Designing a minibinder against an anti-sigma factor antagonist

The starting design is an 80-residue helical minibinder, rich in charged residues, and the modelling finds no reliable way for it to sit on its target, an anti-sigma factor antagonist from Gammaproteobacteria. Every structure and every verdict on binding here is computed, not measured.

Target sequence: MSAKNGSGNRWWCSRGTGVGRDKMELTKRVLDNTVVVDIAGSLDTQTAGSAIDALQVHLDTSPDHLLINLSGLDFVSSSGLRVILRAAKRVRAYGGKMKVCGAQGMVKEVLEISGFDRLLELHDEEAQALAAF

Starting design: NDELSEKEERLLIKFLETVEIILEDIILENKEQAEFYKRLLKRLVSKSKDKEIKKIYKKLDKRLDKKIEILEKEEEEEEQ

Predicted structure:
């Protein structure tokens, strides 16, 4: 079960019983002209639906620059990758620019083997991604 | 050539699922991206002896060929 706060800036998912809503968190920050979305925890089949819902709220404002920061993400499945790819498609459709940064460990390996650098702009660090807008 | 570990097979399966998603969502913008995935699929699947993985590969490779044809037509129309 997903939970939202009243501001819409922070989301978390509680479908992983025993770990509660801390299995995946999605939070928003605004830095100048860039909306930064931090995704933390596990982005998998159990949390992908909540992540889509949370991202939709931010994408409905059609931000010119969207940065997905994955530095807090410990795990990603193919369903989780779909969330990121659908966000990219949505941003392209309204003429915006999306970048991804901060992937580490297993998540970085999955993105590399999946060829994400040919589909998306990937940066190791948030500062690098922000500078490249 | 060499046998894949259990972890490597799971990653390969996740990669194949990812390519299927990429094709469904029409995320590929140009022929070069589709050709890249065609080459990447071939390279990674060649490491597997699993007949089911090779079956999935042939299906995805065929879909990528169709996508390349579509993207080539779109590029020709843009040149006009």

Each variant makes its swaps in the binder and is compared with the running best, which at first is the starting design.

1. Q: What comes of Phe15Tyr in the binder's first helix, together with Ile27Val in the loop that follows?

A: Predicted affinity decreases, so the start remains the running best. One swap adds a hydroxyl to an aromatic ring and the other shortens a nonpolar side chain. Neither design docks convincingly, so contacts cannot explain the decrease, and it cannot be assigned to either swap.

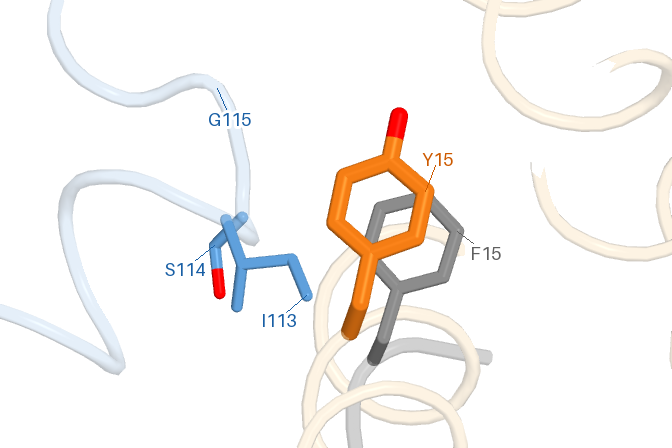
Phe15Tyr beside target Ile113, Ser114 and Gly115, with the old side chain in gray, the new one in orange and the target's residues in blue. Each close-up shows one of several predicted models, with close polar atoms joined by dashes; only those that persist from model to model count as bonds in the text.

2. Q: How does the loop swap Leu28Val fare?

A: The predicted effect is negative, and the swap is dropped. Valine is shorter than leucine and branches closer to the backbone, but with the binder's placement still uncertain, no contact accounts for the result.

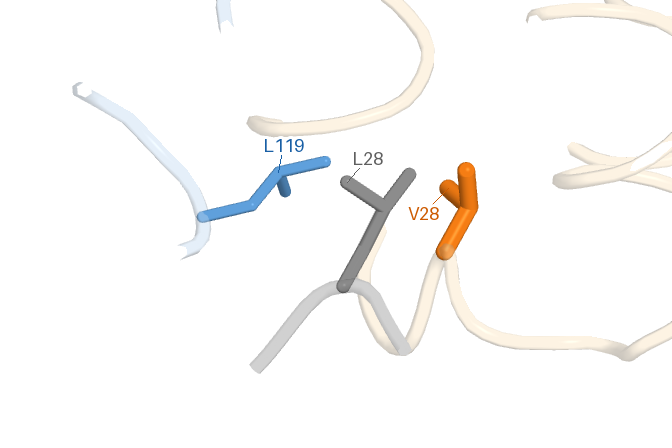
Leu28Val near target Leu119.

3. Q: What does Ile21His do in the first helix?

A: This variant is predicted to bind more weakly and is set aside. A polar ring replaces a nonpolar side chain, and again there is no dependable model of the complex to show why that matters.

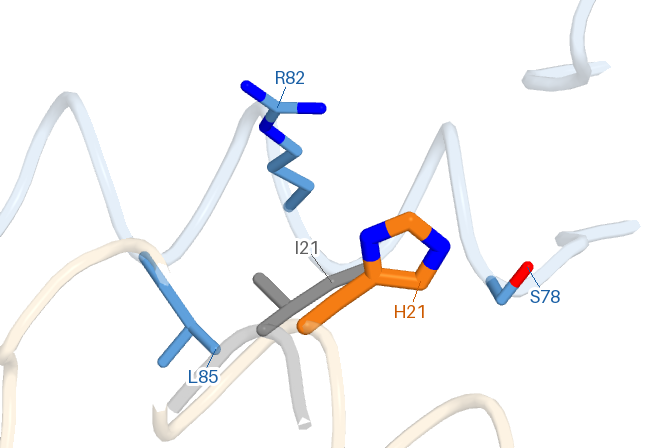
Ile21His with target Ser78, Arg82 and Leu85.

4. Q: What follows from Thr18Val in the first helix plus Glu52Asp in the third?

A: Predicted affinity increases, and both swaps enter the running best. The binder now takes a defined position, with Val18 resting against target Ser114 and Asp52 making no lasting contact. Valine has threonine's shape with a methyl in place of the hydroxyl, which may suit the largely nonpolar surface around Ser114. That makes it the likelier contributor, though the pair is not separated.

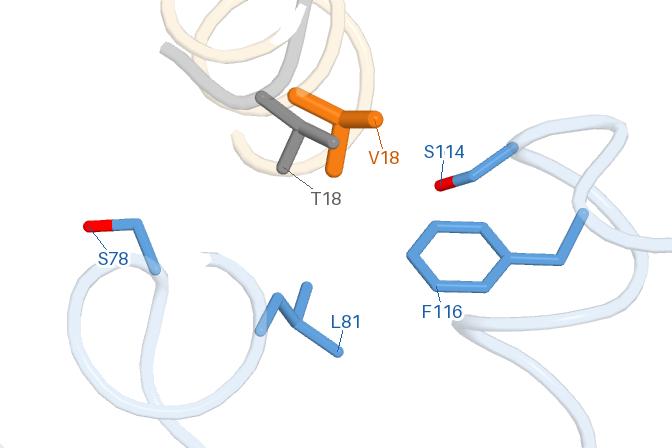
Thr18Val among target Ser78, Leu81, Ser114 and Phe116.

5. Q: How does Ile22Leu, late in the first helix, change things?

A: Predicted affinity increases greatly, and Leu22 is carried forward. Both isomers lie against target Leu119, while the binder's Ile27 gives up its own contact with that residue. The contacts alone do not explain so large a gain. Leucine may fit Leu119 better, and it generally sits more comfortably in a helix.

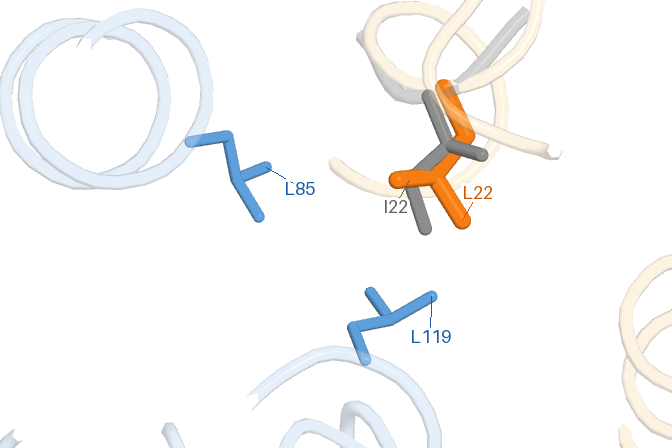
Ile22Leu with target Leu85 and Leu119.

6. Q: What about Glu24Lys, a charge reversal at the end of the first helix?

A: The swap is predicted to destabilize the complex severely and is discarded. Glu24 forms a salt bridge with target Arg82, whereas Lys24 finds no stable partner. The hydrogen bond from the backbone of binder Ile26 to target Lys89 also disappears. Putting a positive charge beside this basic stretch of the target probably replaces attraction with repulsion.

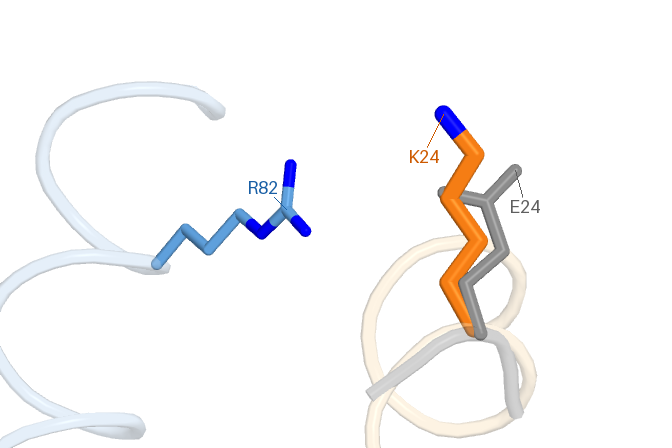
Glu24Lys next to target Arg82.

7. Q: What is the effect of Ile26Asp in the loop?

A: The variant is predicted to bind more tightly and becomes the running best. Residue 26 bonds to target Lys89 through its backbone both before and after, so no new contact explains the gain. A negative side chain may be better suited than a greasy one to the neighborhood of that lysine, even without a salt bridge.

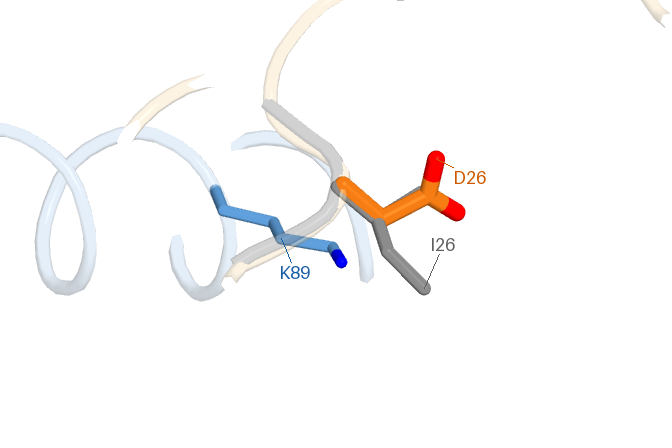
Ile26Asp beside target Lys89.

8. Q: How does Glu6Pro, early in the first helix, turn out?

A: Predicted affinity is essentially unchanged, and Glu6 stays. Neither side chain engages the target, and proline is often tolerated in a helix's first turn. Binder Leu11 loses touch with target Val110, at no evident cost.

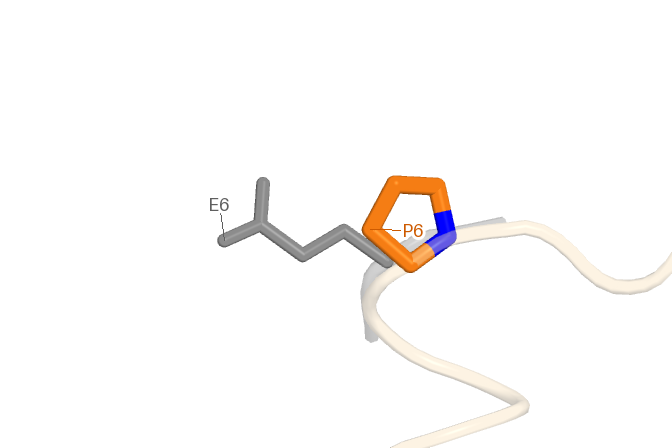
Glu6Pro, with no target residue close enough to draw.

9. Q: Where does the loop swap Glu29Gln lead?

A: The predicted effect is neutral, so Glu29 is retained. Glutamate lies along target Arg92 and forms a salt bridge with it. Glutamine keeps the close contact and offers a hydrogen bond instead, which suggests that a polar partner is enough here.

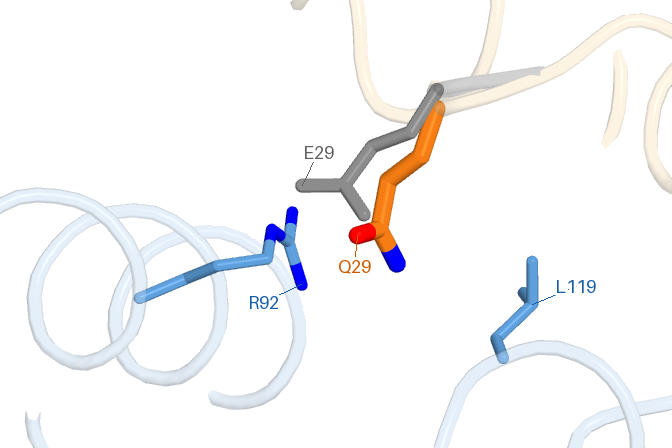
Glu29Gln with target Arg92 and Leu119.

10. Q: What happens with Arg10Ala in the first helix?

A: The variant is predicted to bind about as well as the running best and is not adopted. Neither arginine nor alanine holds a contact with the target, so the long charged side chain seems dispensable.

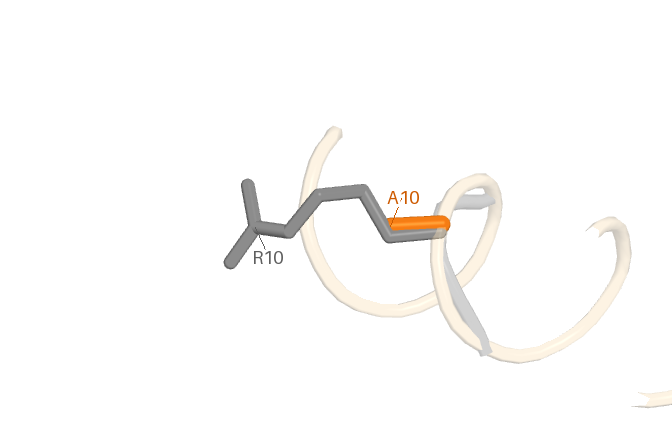
Arg10Ala, with no target residue within drawing range.

11. Q: And Glu17Gln, midway along that helix?

A: Predicted affinity holds level, and Glu17 remains. Both side chains sit against target Ser78 and hydrogen-bond to it. A serine hydroxyl can pair with a carboxylate or an amide, so the charge appears unnecessary.

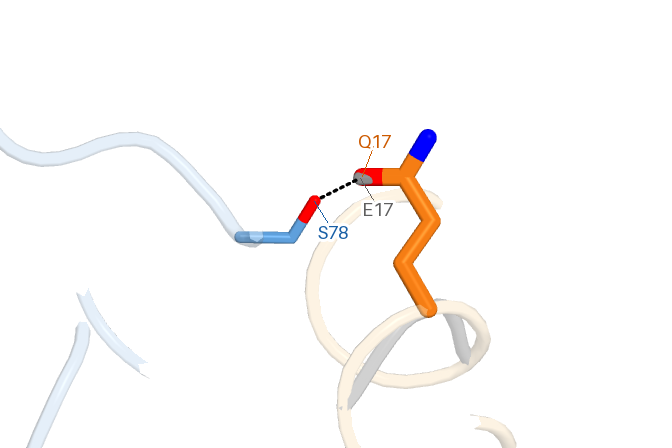
Glu17Gln beside target Ser78.

12. Q: What results from combining Glu6Pro with Ile13Val, both in the first helix?

A: The pair is predicted neither to stabilize nor to destabilize the complex, and the running best stands. Neither position makes a persistent target contact before or after, which fits the indifference to Glu6Pro alone.

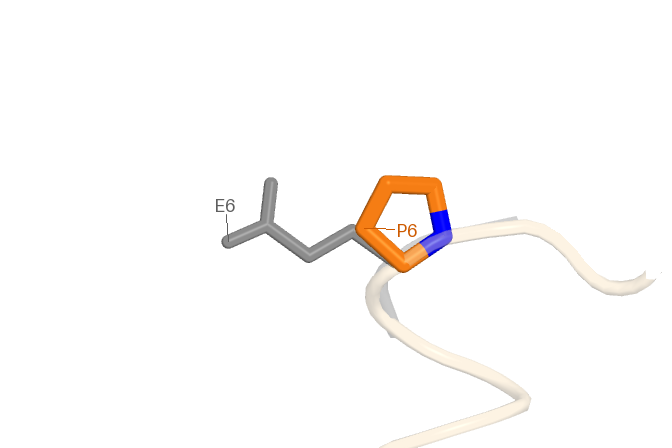
Glu6Pro in this paired variant, with no target residue near enough to show.

13. Q: How do the first-helix neighbors Glu17Leu and Val18Tyr perform together?

A: Predicted affinity decreases, and neither is kept. Leu17 still touches target Ser78 but cannot hydrogen-bond to it. Tyr18 retains valine's contacts with target Ser114 and Phe116 and also reaches Leu81. Binder Lys14 gains a backbone hydrogen bond to Ser78, and binder Gln33 meets target Leu119.

However, binder Lys7 loses its salt bridge to target Glu109, and binder Leu11 comes away from target Val110 and Ile113. The bulky ring may pry that end of the helix loose, although the missing hydrogen bond at position 17 could also be responsible.

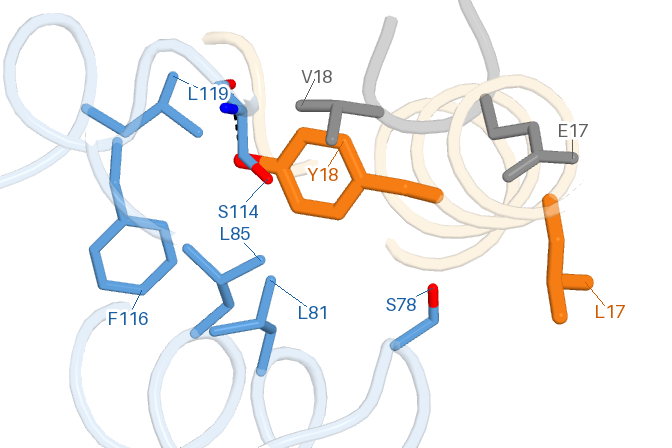
Val18Tyr and Glu17Leu among target Ser78, Leu81, Leu85, Ser114, Phe116 and Leu119.

14. Q: What does Leu22Gly do in the first helix?

A: The predicted effect is strongly negative, so Leu22 stays. Glycine has no side chain to lay against target Leu119, and binder Lys14 loses its hydrogen bond to the backbone of target Val76. An empty space at the interface and a more flexible helix are both plausible causes.

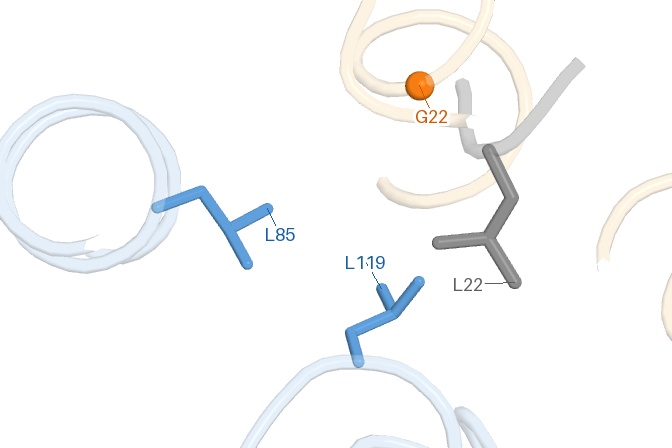
Leu22Gly with target Leu85 and Leu119.

15. Q: How does Asp26Glu in the loop compare?

A: Predicted affinity scarcely moves, and Asp26 is retained. The backbone hydrogen bond to target Lys89 persists. Since the two acids perform alike and aspartate outdoes isoleucine, charge or polarity seems to matter more here than length.

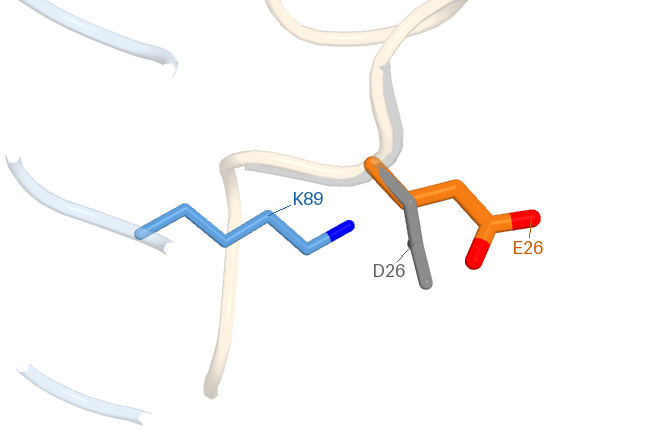
Asp26Glu beside target Lys89.

16. Q: What comes of Leu22Met in the first helix with Leu28Ala in the loop?

A: This variant is predicted to bind more weakly and is left behind. Met22 does not maintain leucine's contact with target Leu119, and Ala28 loses the glancing contact that Leu28 has with the same residue. Binder Ile27 now meets Leu119, evidently without making up the difference. Poorer coverage of Leu119 is a likely cause, but the swaps cannot be judged separately.

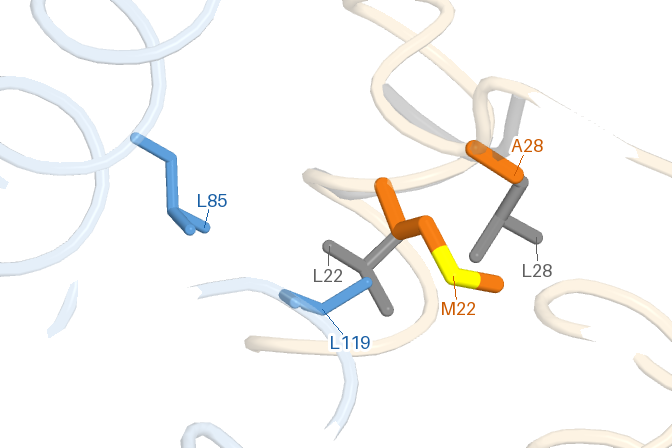
Leu22Met and Leu28Ala near target Leu85 and Leu119.

17. Q: What is the outcome of Ile21Thr in the first helix with Phe36Leu in the second?

A: Predicted affinity decreases sharply, and the running best is unchanged. Ile21 spans target Ser78 and Arg82, while the smaller, more polar threonine reaches only Arg82. Leu36 touches target Arg118, as Phe36 does, but has no flat ring to offer it.

Binder Gln33 also loses its hydrogen bond to the Arg118 backbone, and binder Leu11 parts from target Val110. Binder Arg39 is no longer close to the like charge of Arg118, but any relief appears outweighed. Either swap, or both, may loosen the fit.

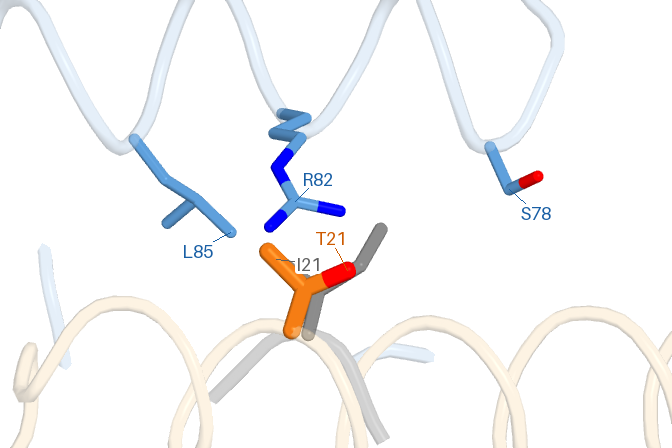
Ile21Thr with target Ser78, Arg82 and Leu85.

18. Q: How does Tyr37His fare in the second helix?

A: The predicted effect is negligible, and Tyr37 stays. Tyrosine hydrogen-bonds to the backbone of target Ser114 and Gly115 and nestles against both residues and Leu119. Histidine keeps the bond to Ser114 and the contacts with Gly115 and Leu119, so a smaller polar ring apparently suffices.

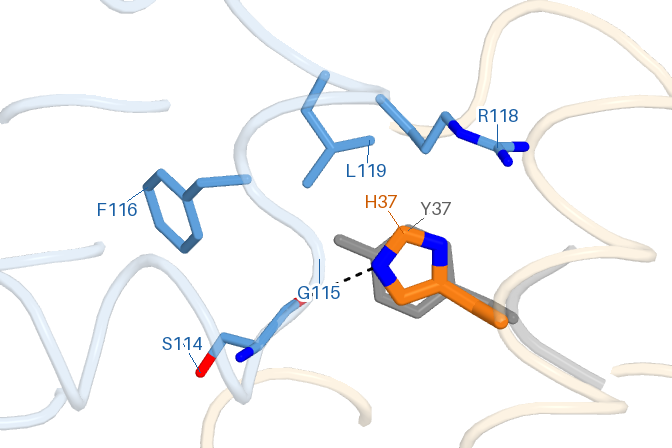
Tyr37His with target Ser114, Gly115, Phe116, Arg118 and Leu119.

The best design overall is variant 7, carrying Thr18Val, Ile22Leu, Ile26Asp and Glu52Asp. It is predicted to bind far more tightly than the start, and its interface is modelled with confidence.

Final design: NDELSEKEERLLIKFLEVVEILLEDDILENKEQAEFYKRLLKRLVSKSKDKDIKKIYKKLDKRLDKKIEILEKEEEEEEQ

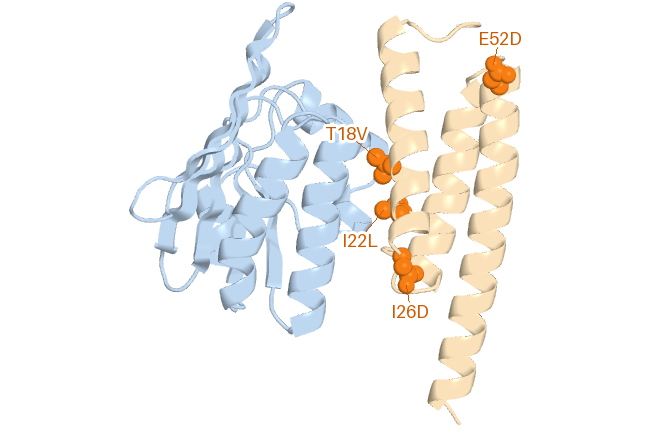
The whole final complex, with the target in pale blue, the binder in pale orange and the side chains that differ from the start as orange spheres.

So what does this target want from a binder? The predictions favor a helix with a nonpolar face. Leucine at binder position 22, against target Leu119, has the clearest support, beating isoleucine and glycine by wide margins. Compact Val18 against target Ser114 and Phe116, Ile21 against Ser78 and Arg82, and Phe36 against Arg118 also look worth keeping, though that evidence comes mostly from paired swaps. Binder Leu11 and Phe15 extend this face over target Met106, Val110, Ile113 and Ser114.

Along the target's basic stretch, the predictions favor acids: Glu24 opposite Arg82, and aspartate or glutamate at position 26 near Lys89. Binder Asp25 pairs with target Arg82 and Arg86, and binder Lys7 with target Glu109, though neither is varied. Binder positions 17, 29 and 37 accept another side chain that can still hydrogen-bond, while 6, 10 and 13 tolerate the swaps tried.

The predictions argue most firmly against a positive charge at position 24 and against removing the side chain at 22. More tentatively, they disfavor polar residues at 21, shorter side chains at 28, and a bulky ring at 18 combined with a nonpolar residue at 17.